Side-chain edits in a minibinder for endoribonuclease YbeY

The target was endoribonuclease YbeY from Verrucomicrobiota.

Target sequence: MPAAKLPSPHVHNHQRKHKLDTRWLKKVAKAALPECLSAAKSADAPLHQLEEIEISLISDEEIARVHGEFLEDPTPTDVITFHHGEILISTDTAESQGSENGNSVADETALYIIHGLMHLGGWDDHEAEEAAEMARIQEGIWKKALGKGS

Starting minibinder sequence: MSASEEQRAQLRVNRRMFRLALRLLREAGGEITAELRAEIAERVREELFDDPEEFERAYAAFARHADGKEDAKR

Structure prediction before any mutation:
């Protein structure tokens, strides 16, 4: 019966370009987890089964290496989520996308954490309608976790 | 073993495979070559599996449980 509890998130910083507060990001992940679990598509989603979630902050160069090794696409991307509980985030992408969206690197990185949690909850953004619903849900959770929404 | 316990056990195996592979990838640096990929796969097989067929099934399925996307927009 133990796997029904909240998984423990851990944030690891593997890049040095951006000054990011991993303790704050861990708090954001913890705040988001109950709602991500509640929003999960099924009881079988990895988020309901995981004991730990490892969140790694890396560069575009490193995420491209992982993307190439495991997904046969050696280009940078914003977030890679493995169902065994690994969320890899490019802080370079968070910087560029955050700038375009009016968000700090930190706030954009927090959004990417929540995006990964949604994927662990069984959400898939390949189909347009599901992608739009996922985006609405994750934005709501993100704003609440940052203390910006009501 | 229940289906839920079996799933959690599989997730733990996948996590161990990934973390070893990632560590080796970081230590190597540079471009990913066919030789590096083979070395990583062999180290995972040697350290985590006794049965080559079990390794082949687990390792091949491993990447299908990833969602690496440009999707954390808006």
């Amino acid at each position: 019966m133990p796997a029904a509890k909240l998984p423990s998130p851990h944030v690891h910083n593997h890049q040095r370009k951006h000054k990011l507060d991993t303790r704050w990001l861990k708090k954001v992940a913890k705040a988001a987890l109950p709602e991500c679990l509640s929003a999960a598509k099924s009881a079988d989603a990895p988020l309901h089964q995981l004991e730990e979630i490892e969140i790694s902050l890396i560069s575009d160069e490193e995420i491209a290496r992982v993307h190439g090794e495991f997904l046969e696409d050696p280009t940078p991307t914003d977030v890679i989520t493995f169902h065994h509980g690994e969320i890899l985030i490019s802080t370079d992408t968070a910087e560029s996308q955050g700038s375009e969206n009016g968000n700090s690197v930190a706030d954009e990185t927090a959004l990417y954490i929540i995006h990964g949690l949604m994927h662990l909850g069984g959400w898939d953004d390949h189909e347009a309608e599901e992608a739009a619903e996922m985006a609405r849900i994750q934005e709501g959770i993100w704003k609440k976790a940052l203390g910006k929404g009501s | 073993m229940s289906a839920s316990e079996e799933q959690r056990a599989q997730l733990r195996v996948n996590r161990r495979m990934f973390r070893l592979a990632l560590r080796l990838l970081r230590e190597a640096g540079g471009e990913i070559t066919a030789e590096l990929r083979a070395e990583i796969a062999e180290r995972v097989r040697e350290e985590l599996f006794d049965d080559p067929e079990e390794f082949e099934r687990a390792y091949a399925a491993f990447a299908r449980h990833a969602d690496g996307k440009e999707d954390a927009k808006r």

All structures and binding effects described here were computed, and none were measured.

Candidate 1. H65S: predicted binding improved over the starting design. The binder's His65, in helix 3, had no steady partner, whereas serine packed against the target's His83. The smaller side chain may have let this part of the helix sit closer. The edit was kept in the parent sequence, meaning the best design so far, on which each candidate was built.

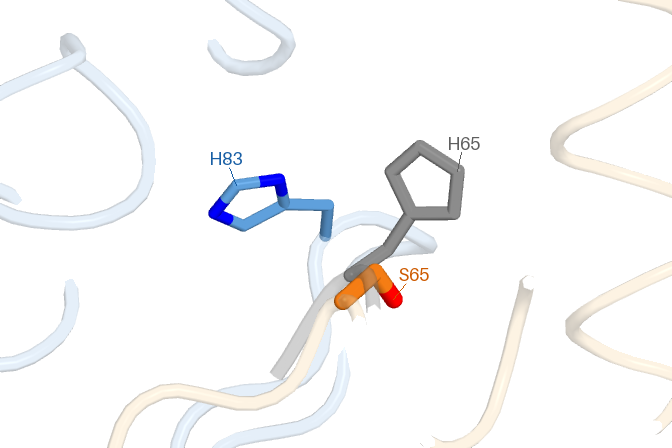
H65S beside the target's His83, with the old side chain in gray, the new one in orange and the target in blue. Here and below, any dashes link polar atoms that lie close in one sampled model; the text follows the consensus of the predictions, so the two can differ.

Candidate 2. The edit was I32R, and the binder's predicted hold on the target became looser. Ile32, in a binder loop, had rested against the target's Arg65. Arginine only grazed that residue and its surroundings, and the binder's Leu25 and Gly29 lost their backbone hydrogen bonds to it. A second positive charge beside Arg65 probably unsettled the loop, and Ile32 stayed.

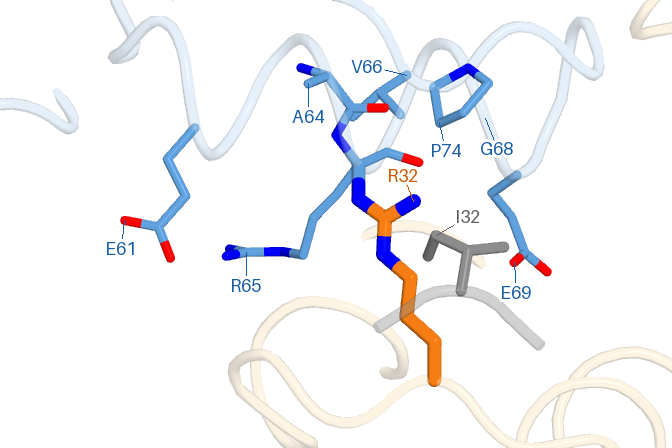
I32R among target residues including Arg65, Gly68, Glu69 and Pro74.

Candidate 3. With N14Y, modelled target engagement was greatly reduced relative to the parent sequence. Both asparagine and tyrosine at this helix 1 position lay against the target's His84. With the larger ring, however, the binder shifted, and its Gln7 and Arg8 lost hydrogen bonds to the target's Asp44 and Gln49, respectively. There seemed to be too little room for tyrosine, and the edit was dropped.

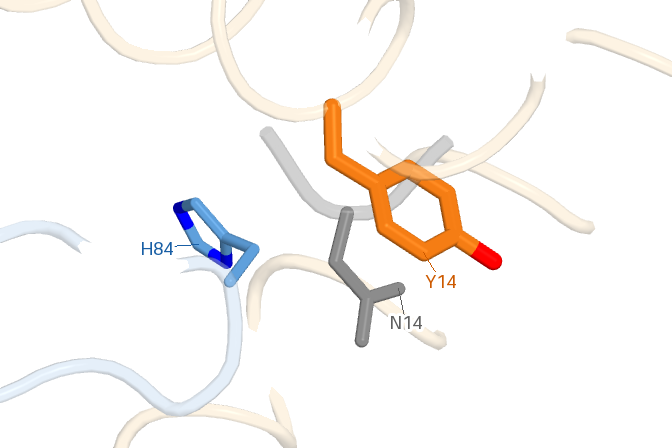
N14Y next to the target's His84.

Candidate 4. I40Y+K69Y: predicted binding deteriorated versus the parent sequence. In binder helix 2, position 40 lost its faint contact with the target's Glu69. In the binder's tail, position 69 went from skimming the target's Thr77 and Val79 to pressing against His83 and His119. The binder moved, and its Leu25 let go of the target's Arg65. The pairing left each edit's share unclear, and neither was kept.

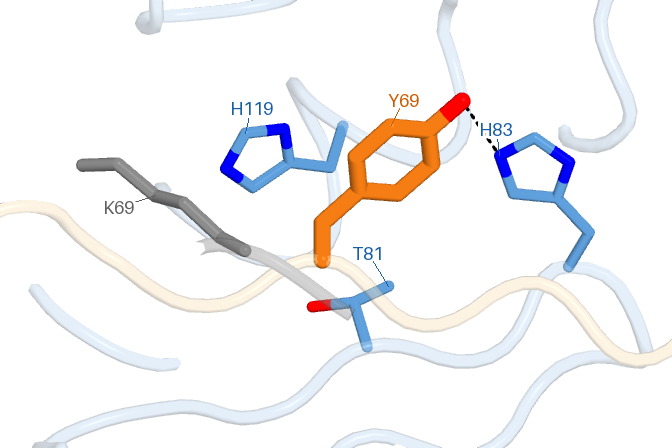
K69Y near the target's Thr81, His83 and His119, with the old binder laid onto the new pose.

Candidate 5. The edit was F18L, and the computed hold on the target loosened. Phe18, in binder helix 1, had spanned the target's Phe70, Phe82, His84, Glu86 and Leu88. Leucine no longer reached His84 or Leu88, and as the binder shifted, its Ala21 and Leu25 also lost packing. Leucine is hydrophobic too, but it apparently could not fill this site as a broad, flat ring did. Phe18 remained.

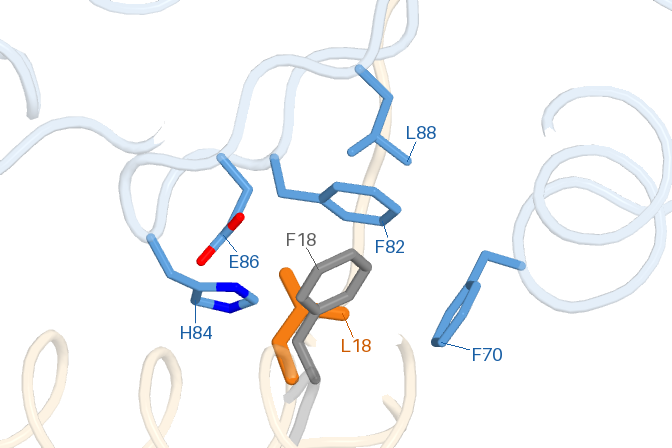
F18L with the target's Phe70, Phe82, His84, Glu86 and Leu88.

Candidate 6. With L11M, predicted target engagement improved relative to the parent sequence. Leu11, in binder helix 1, had touched the target's Leu50 and His84. Methionine kept both and added Pro46 and Gln49, although the binder's Arg8 stopped packing against that glutamine. A longer, flexible, nonpolar side chain probably followed this surface better than branched leucine. L11M was carried forward.

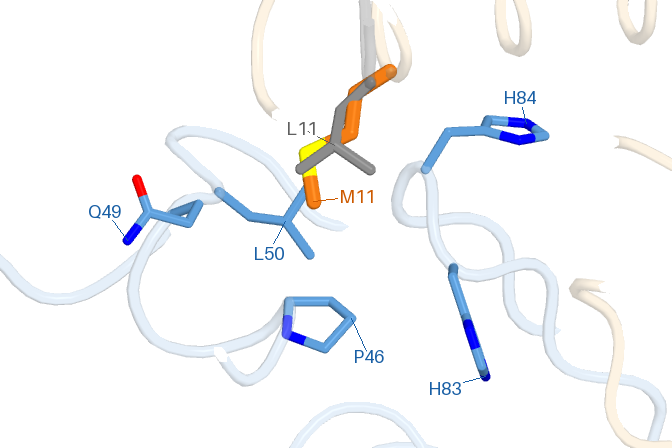
L11M with the target's Pro46, Gln49, Leu50, His83 and His84.

Candidate 7. Y59S: modelled binding improved over the parent sequence. Tyr59, in binder helix 3, had only brushed the target's Glu69, and serine made no lasting target contact. Elsewhere, the binder's Arg8 regained its packing against the target's Gln49. These small differences did not clearly explain the gain. Y59S joined the parent sequence.

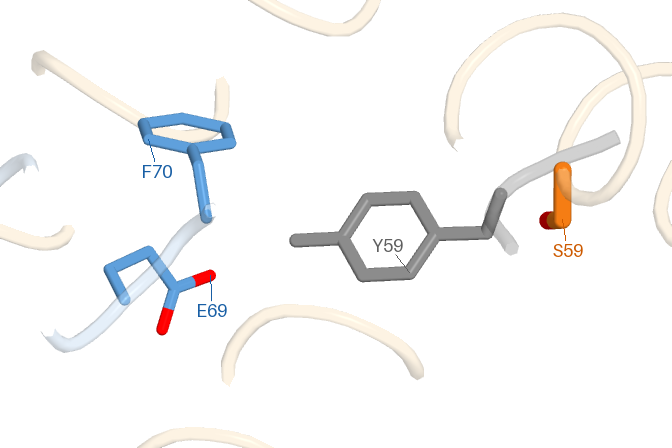
Y59S near the target's Glu69 and Phe70.

Candidate 8. The edit was F18H, and the predicted hold on the target became much looser. Like phenylalanine, histidine in helix 1 lay against the target's Phe70, Phe82, His84 and Glu86, and it added hydrogen bonds to the last two. Yet the binder shifted, and its Gln7, Arg19 and Ala21 lost contacts. New hydrogen bonds seemingly could not make up for a smaller, more polar ring beside the target's phenylalanines. The edit was discarded.

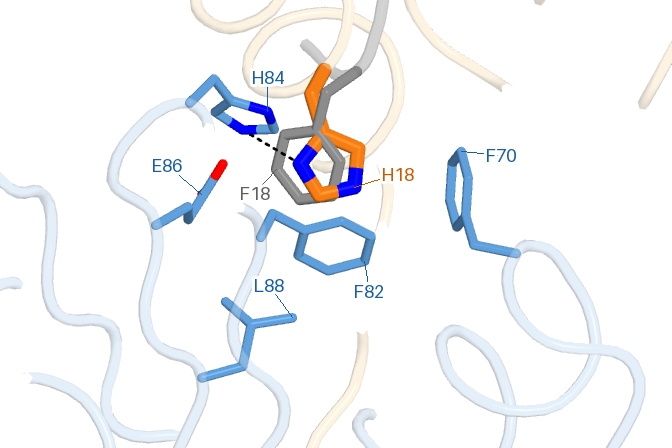
F18H with the target's Phe70, Phe82, His84, Glu86 and Leu88.

Candidate 9. With S4N, computed target engagement was comparable to that of the parent sequence. Ser4, early in binder helix 1, had scarcely reached the target's Gln49, while asparagine packed against it. A little more contact between polar side chains at the rim of the interface appeared to count for little, so Ser4 stayed.

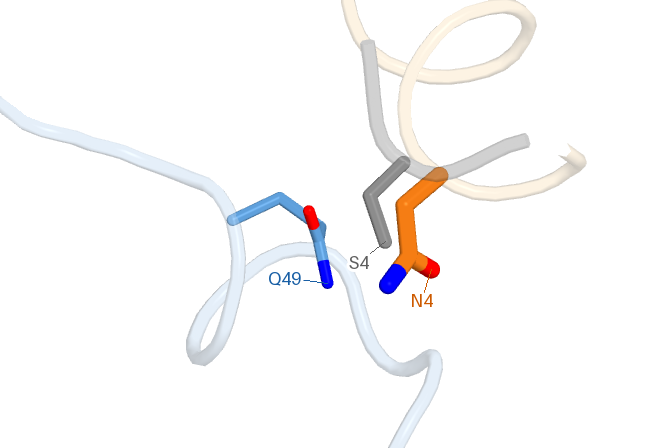
S4N beside the target's Gln49.

Candidate 10. G29A: predicted binding deteriorated sharply versus the parent sequence. The backbone of Gly29, in the loop after binder helix 1, had formed a hydrogen bond with the target's Arg65. Alanine left only a glancing contact, and farther away the binder's Met11 came off the target's His84. Glycine can adopt backbone angles that are costly for other residues, and this turn may have needed them. Gly29 was retained.

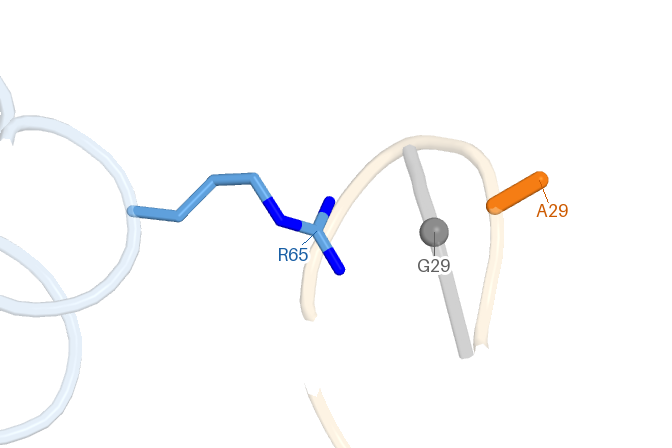
G29A beside the target's Arg65.

Candidate 11. The edits were A66I+E70K, and the modelled hold on the target became tighter. In the binder's tail, Ala66 had touched only the target's Phe82, while isoleucine also reached Phe70 and Leu71. The binder's Glu70 had sat near another negative charge, the target's Asp124, whereas lysine lightly touched the target's His67, Pro76 and Thr77. The backbone of the binder's Gly68 also gained a hydrogen bond to that histidine. Fuller hydrophobic packing, relief of repulsion or both could have helped. The two edits were carried forward together.

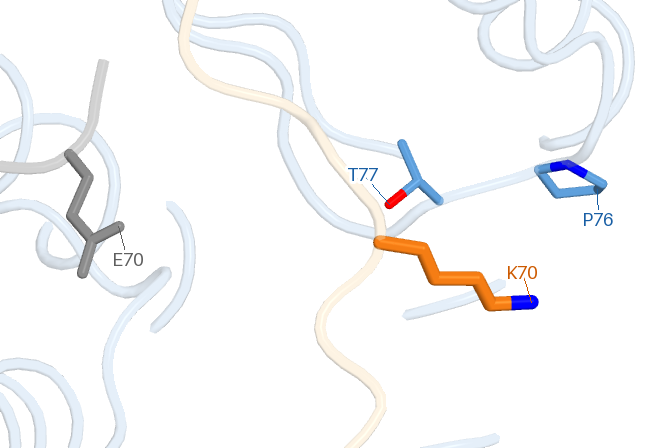
E70K near the target's Pro76 and Thr77, with the old binder laid onto the new pose.

Candidate 12. With E31Y, predicted target engagement was about level with the parent sequence. The binder's loop residue Glu31 had made only a marginal contact with the target's Arg65, and tyrosine found no steady partner, though neighboring Ile32 gained packing against the target's Glu69. Position 31 probably faced mostly solvent. The edit was not kept.

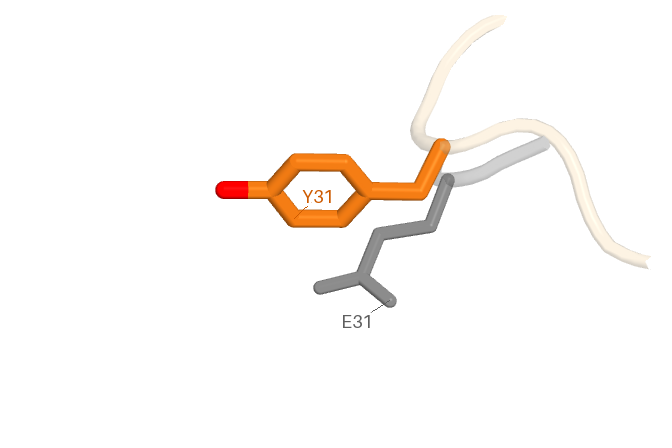
E31Y on the binder, with no target residue close enough to be drawn.

Candidate 13. I66W: computed binding deteriorated severely versus the parent sequence. In the binder's tail, tryptophan kept isoleucine's contacts with the target's Leu71 and Phe82 but lost Phe70. The hydrogen bond from the binder's Gly68 to the target's His67 also disappeared. The site seemed to accommodate a medium hydrophobic side chain better than a rigid double ring. Ile66 stayed.

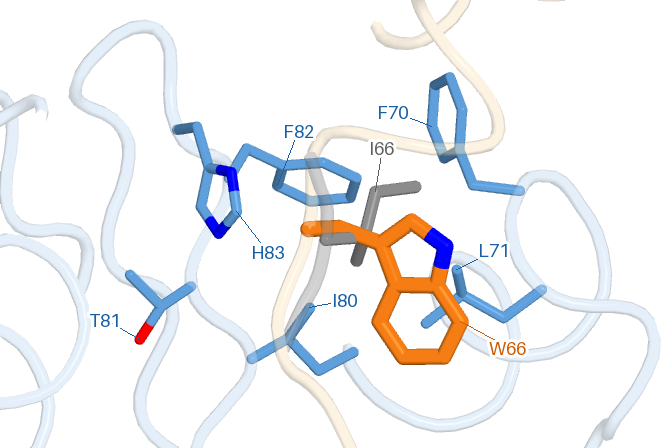
I66W among target residues including Phe70, Leu71 and Phe82.

Candidate 14. The edit was K69Y, this time alone, and the predicted hold on the target became far looser. Lys69, in the binder's tail, had been grazing the target's Leu71 and His126, while tyrosine settled against Phe82 and His83. The binder shifted, and its Gln7 and Arg15 lost hydrogen bonds to the target's backbone at Asp44 and His84. As in candidate 4, the ring may have gained local packing at the expense of the overall fit. It was again dropped.

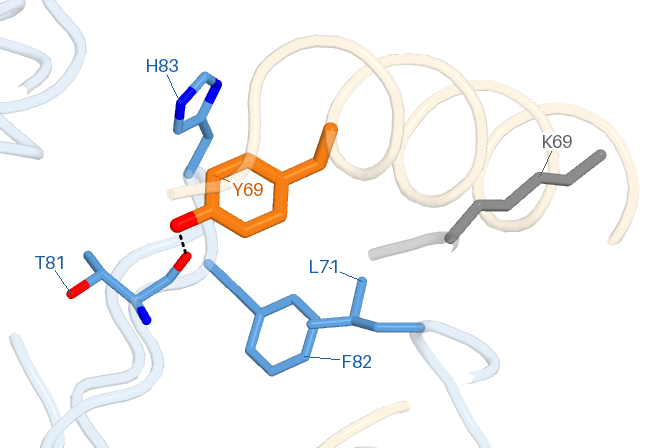
K69Y near the target's Leu71, Thr81, Phe82 and His83, with the old binder laid onto the new pose.

Candidate 15. With R19E+L22V, modelled target engagement was comparable to that of the parent sequence. In binder helix 1, Arg19 had only just reached the target's Glu86, and glutamate made no stable contact. Leu22 had brushed the target's Val66 and Phe70, while valine packed against Phe70. The binder's Arg15 lost its hydrogen bond to the backbone of the target's His84. Either both edits mattered little or their effects cancelled, and neither was kept.

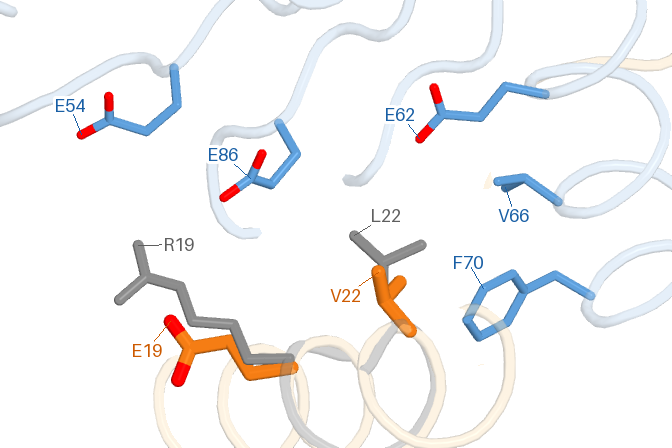
R19E+L22V with the target's Glu54, Glu62, Val66, Phe70 and Glu86.

Candidate 16. F18I+D67Q: predicted binding deteriorated greatly versus the parent sequence, and the binder could not be placed reliably. In the parent sequence, Phe18 of helix 1 had filled the site by the target's Phe70 and Phe82. Asp67, in the binder's tail, had paired backbones with the target's Thr81, hydrogen-bonded to His83 and packed against His119. Disturbing both anchors was probably too much, but there were no trustworthy new contacts to read, and the cost of D67Q alone remained unknown. Both edits were discarded.

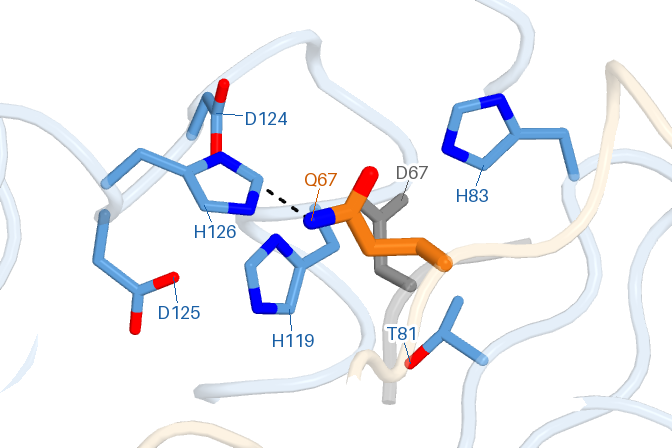
D67Q with target residues including Thr81, His83, His119 and Asp124.

Candidate 17. The edit was L22I, and the computed hold on the target was neither tighter nor looser. At this helix 1 position, isoleucine turned leucine's light contacts with the target's Val66 and Phe70 into closer packing. Together with the valine of candidate 15, this suggested a position tolerant of different branched hydrophobic residues. Leu22 remained.

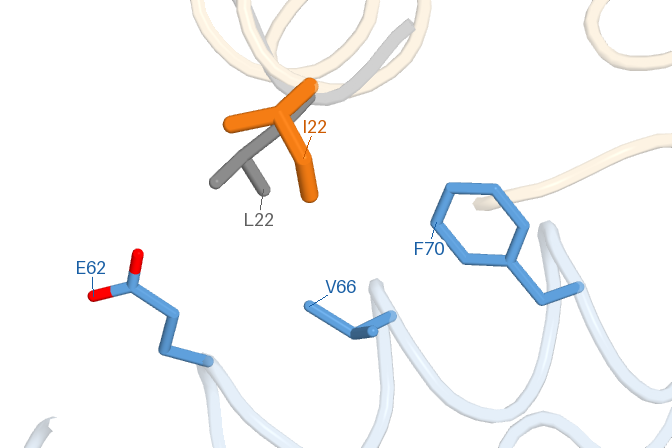
L22I with the target's Glu62, Val66 and Phe70.

Candidate 18. With Q7K, predicted target engagement was similar to that of the parent sequence. Gln7, in binder helix 1, had hydrogen-bonded to the backbone of the target's Asp44 and leaned on Gln49. Lysine instead packed against Asp44 without forming a salt bridge. The trade appeared roughly even, and Gln7 stayed.

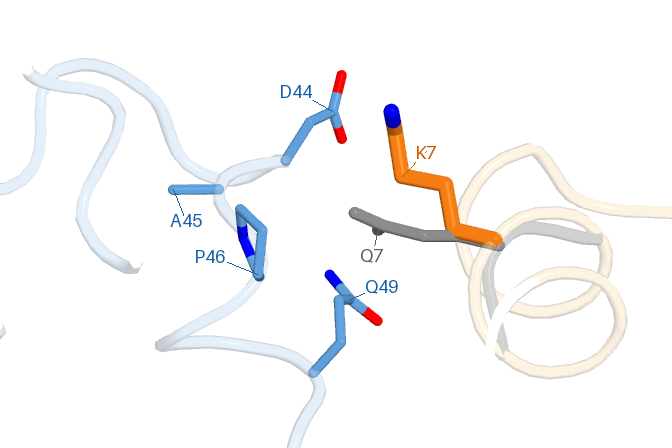
Q7K with the target's Asp44, Ala45, Pro46 and Gln49.

The best design overall was candidate 11, which carried L11M+Y59S+H65S+A66I+E70K. Its predicted binding was far better than that of the starting design, and its interface was modelled with confidence.

Final minibinder sequence: MSASEEQRAQMRVNRRMFRLALRLLREAGGEITAELRAEIAERVREELFDDPEEFERASAAFARSIDGKKDAKR

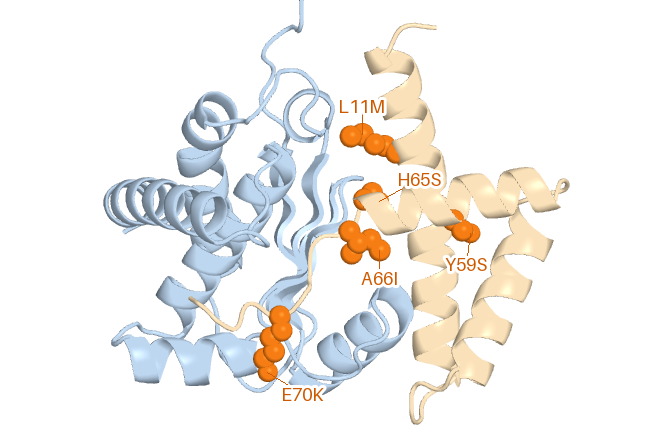
The whole final complex, with the target in pale blue, the binder in pale orange and the side chains that differ from the start as orange spheres.

Against this target, the predictions favored well-fitted hydrophobic side chains around YbeY's Phe70, Phe82 and His84. On binder helix 1, that meant phenylalanine at position 18, ahead of leucine and well ahead of histidine, along with flexible methionine at 11 and compact asparagine at 14. In the following loop, they favored glycine at 29 and nonpolar isoleucine at 32, around backbone hydrogen bonds to the target's Arg65.

Toward the binder's other end, the predictions favored small serines at 59 and 65. The binder's Ser65 and Asp67 paired backbones with the target's strand at His83 and Thr81. A medium hydrophobic isoleucine at binder position 66 and lysine in place of an acid at 70 were favored as a pair. The edits tried at binder positions 4, 7, 19, 22 and 31 made little difference.

The predictions argued against bulky aromatics at binder positions 14, 66 and 69, arginine at 32, and replacing Phe18 or Gly29. They favored keeping the whole binder seated over adding a local contact that displaced it.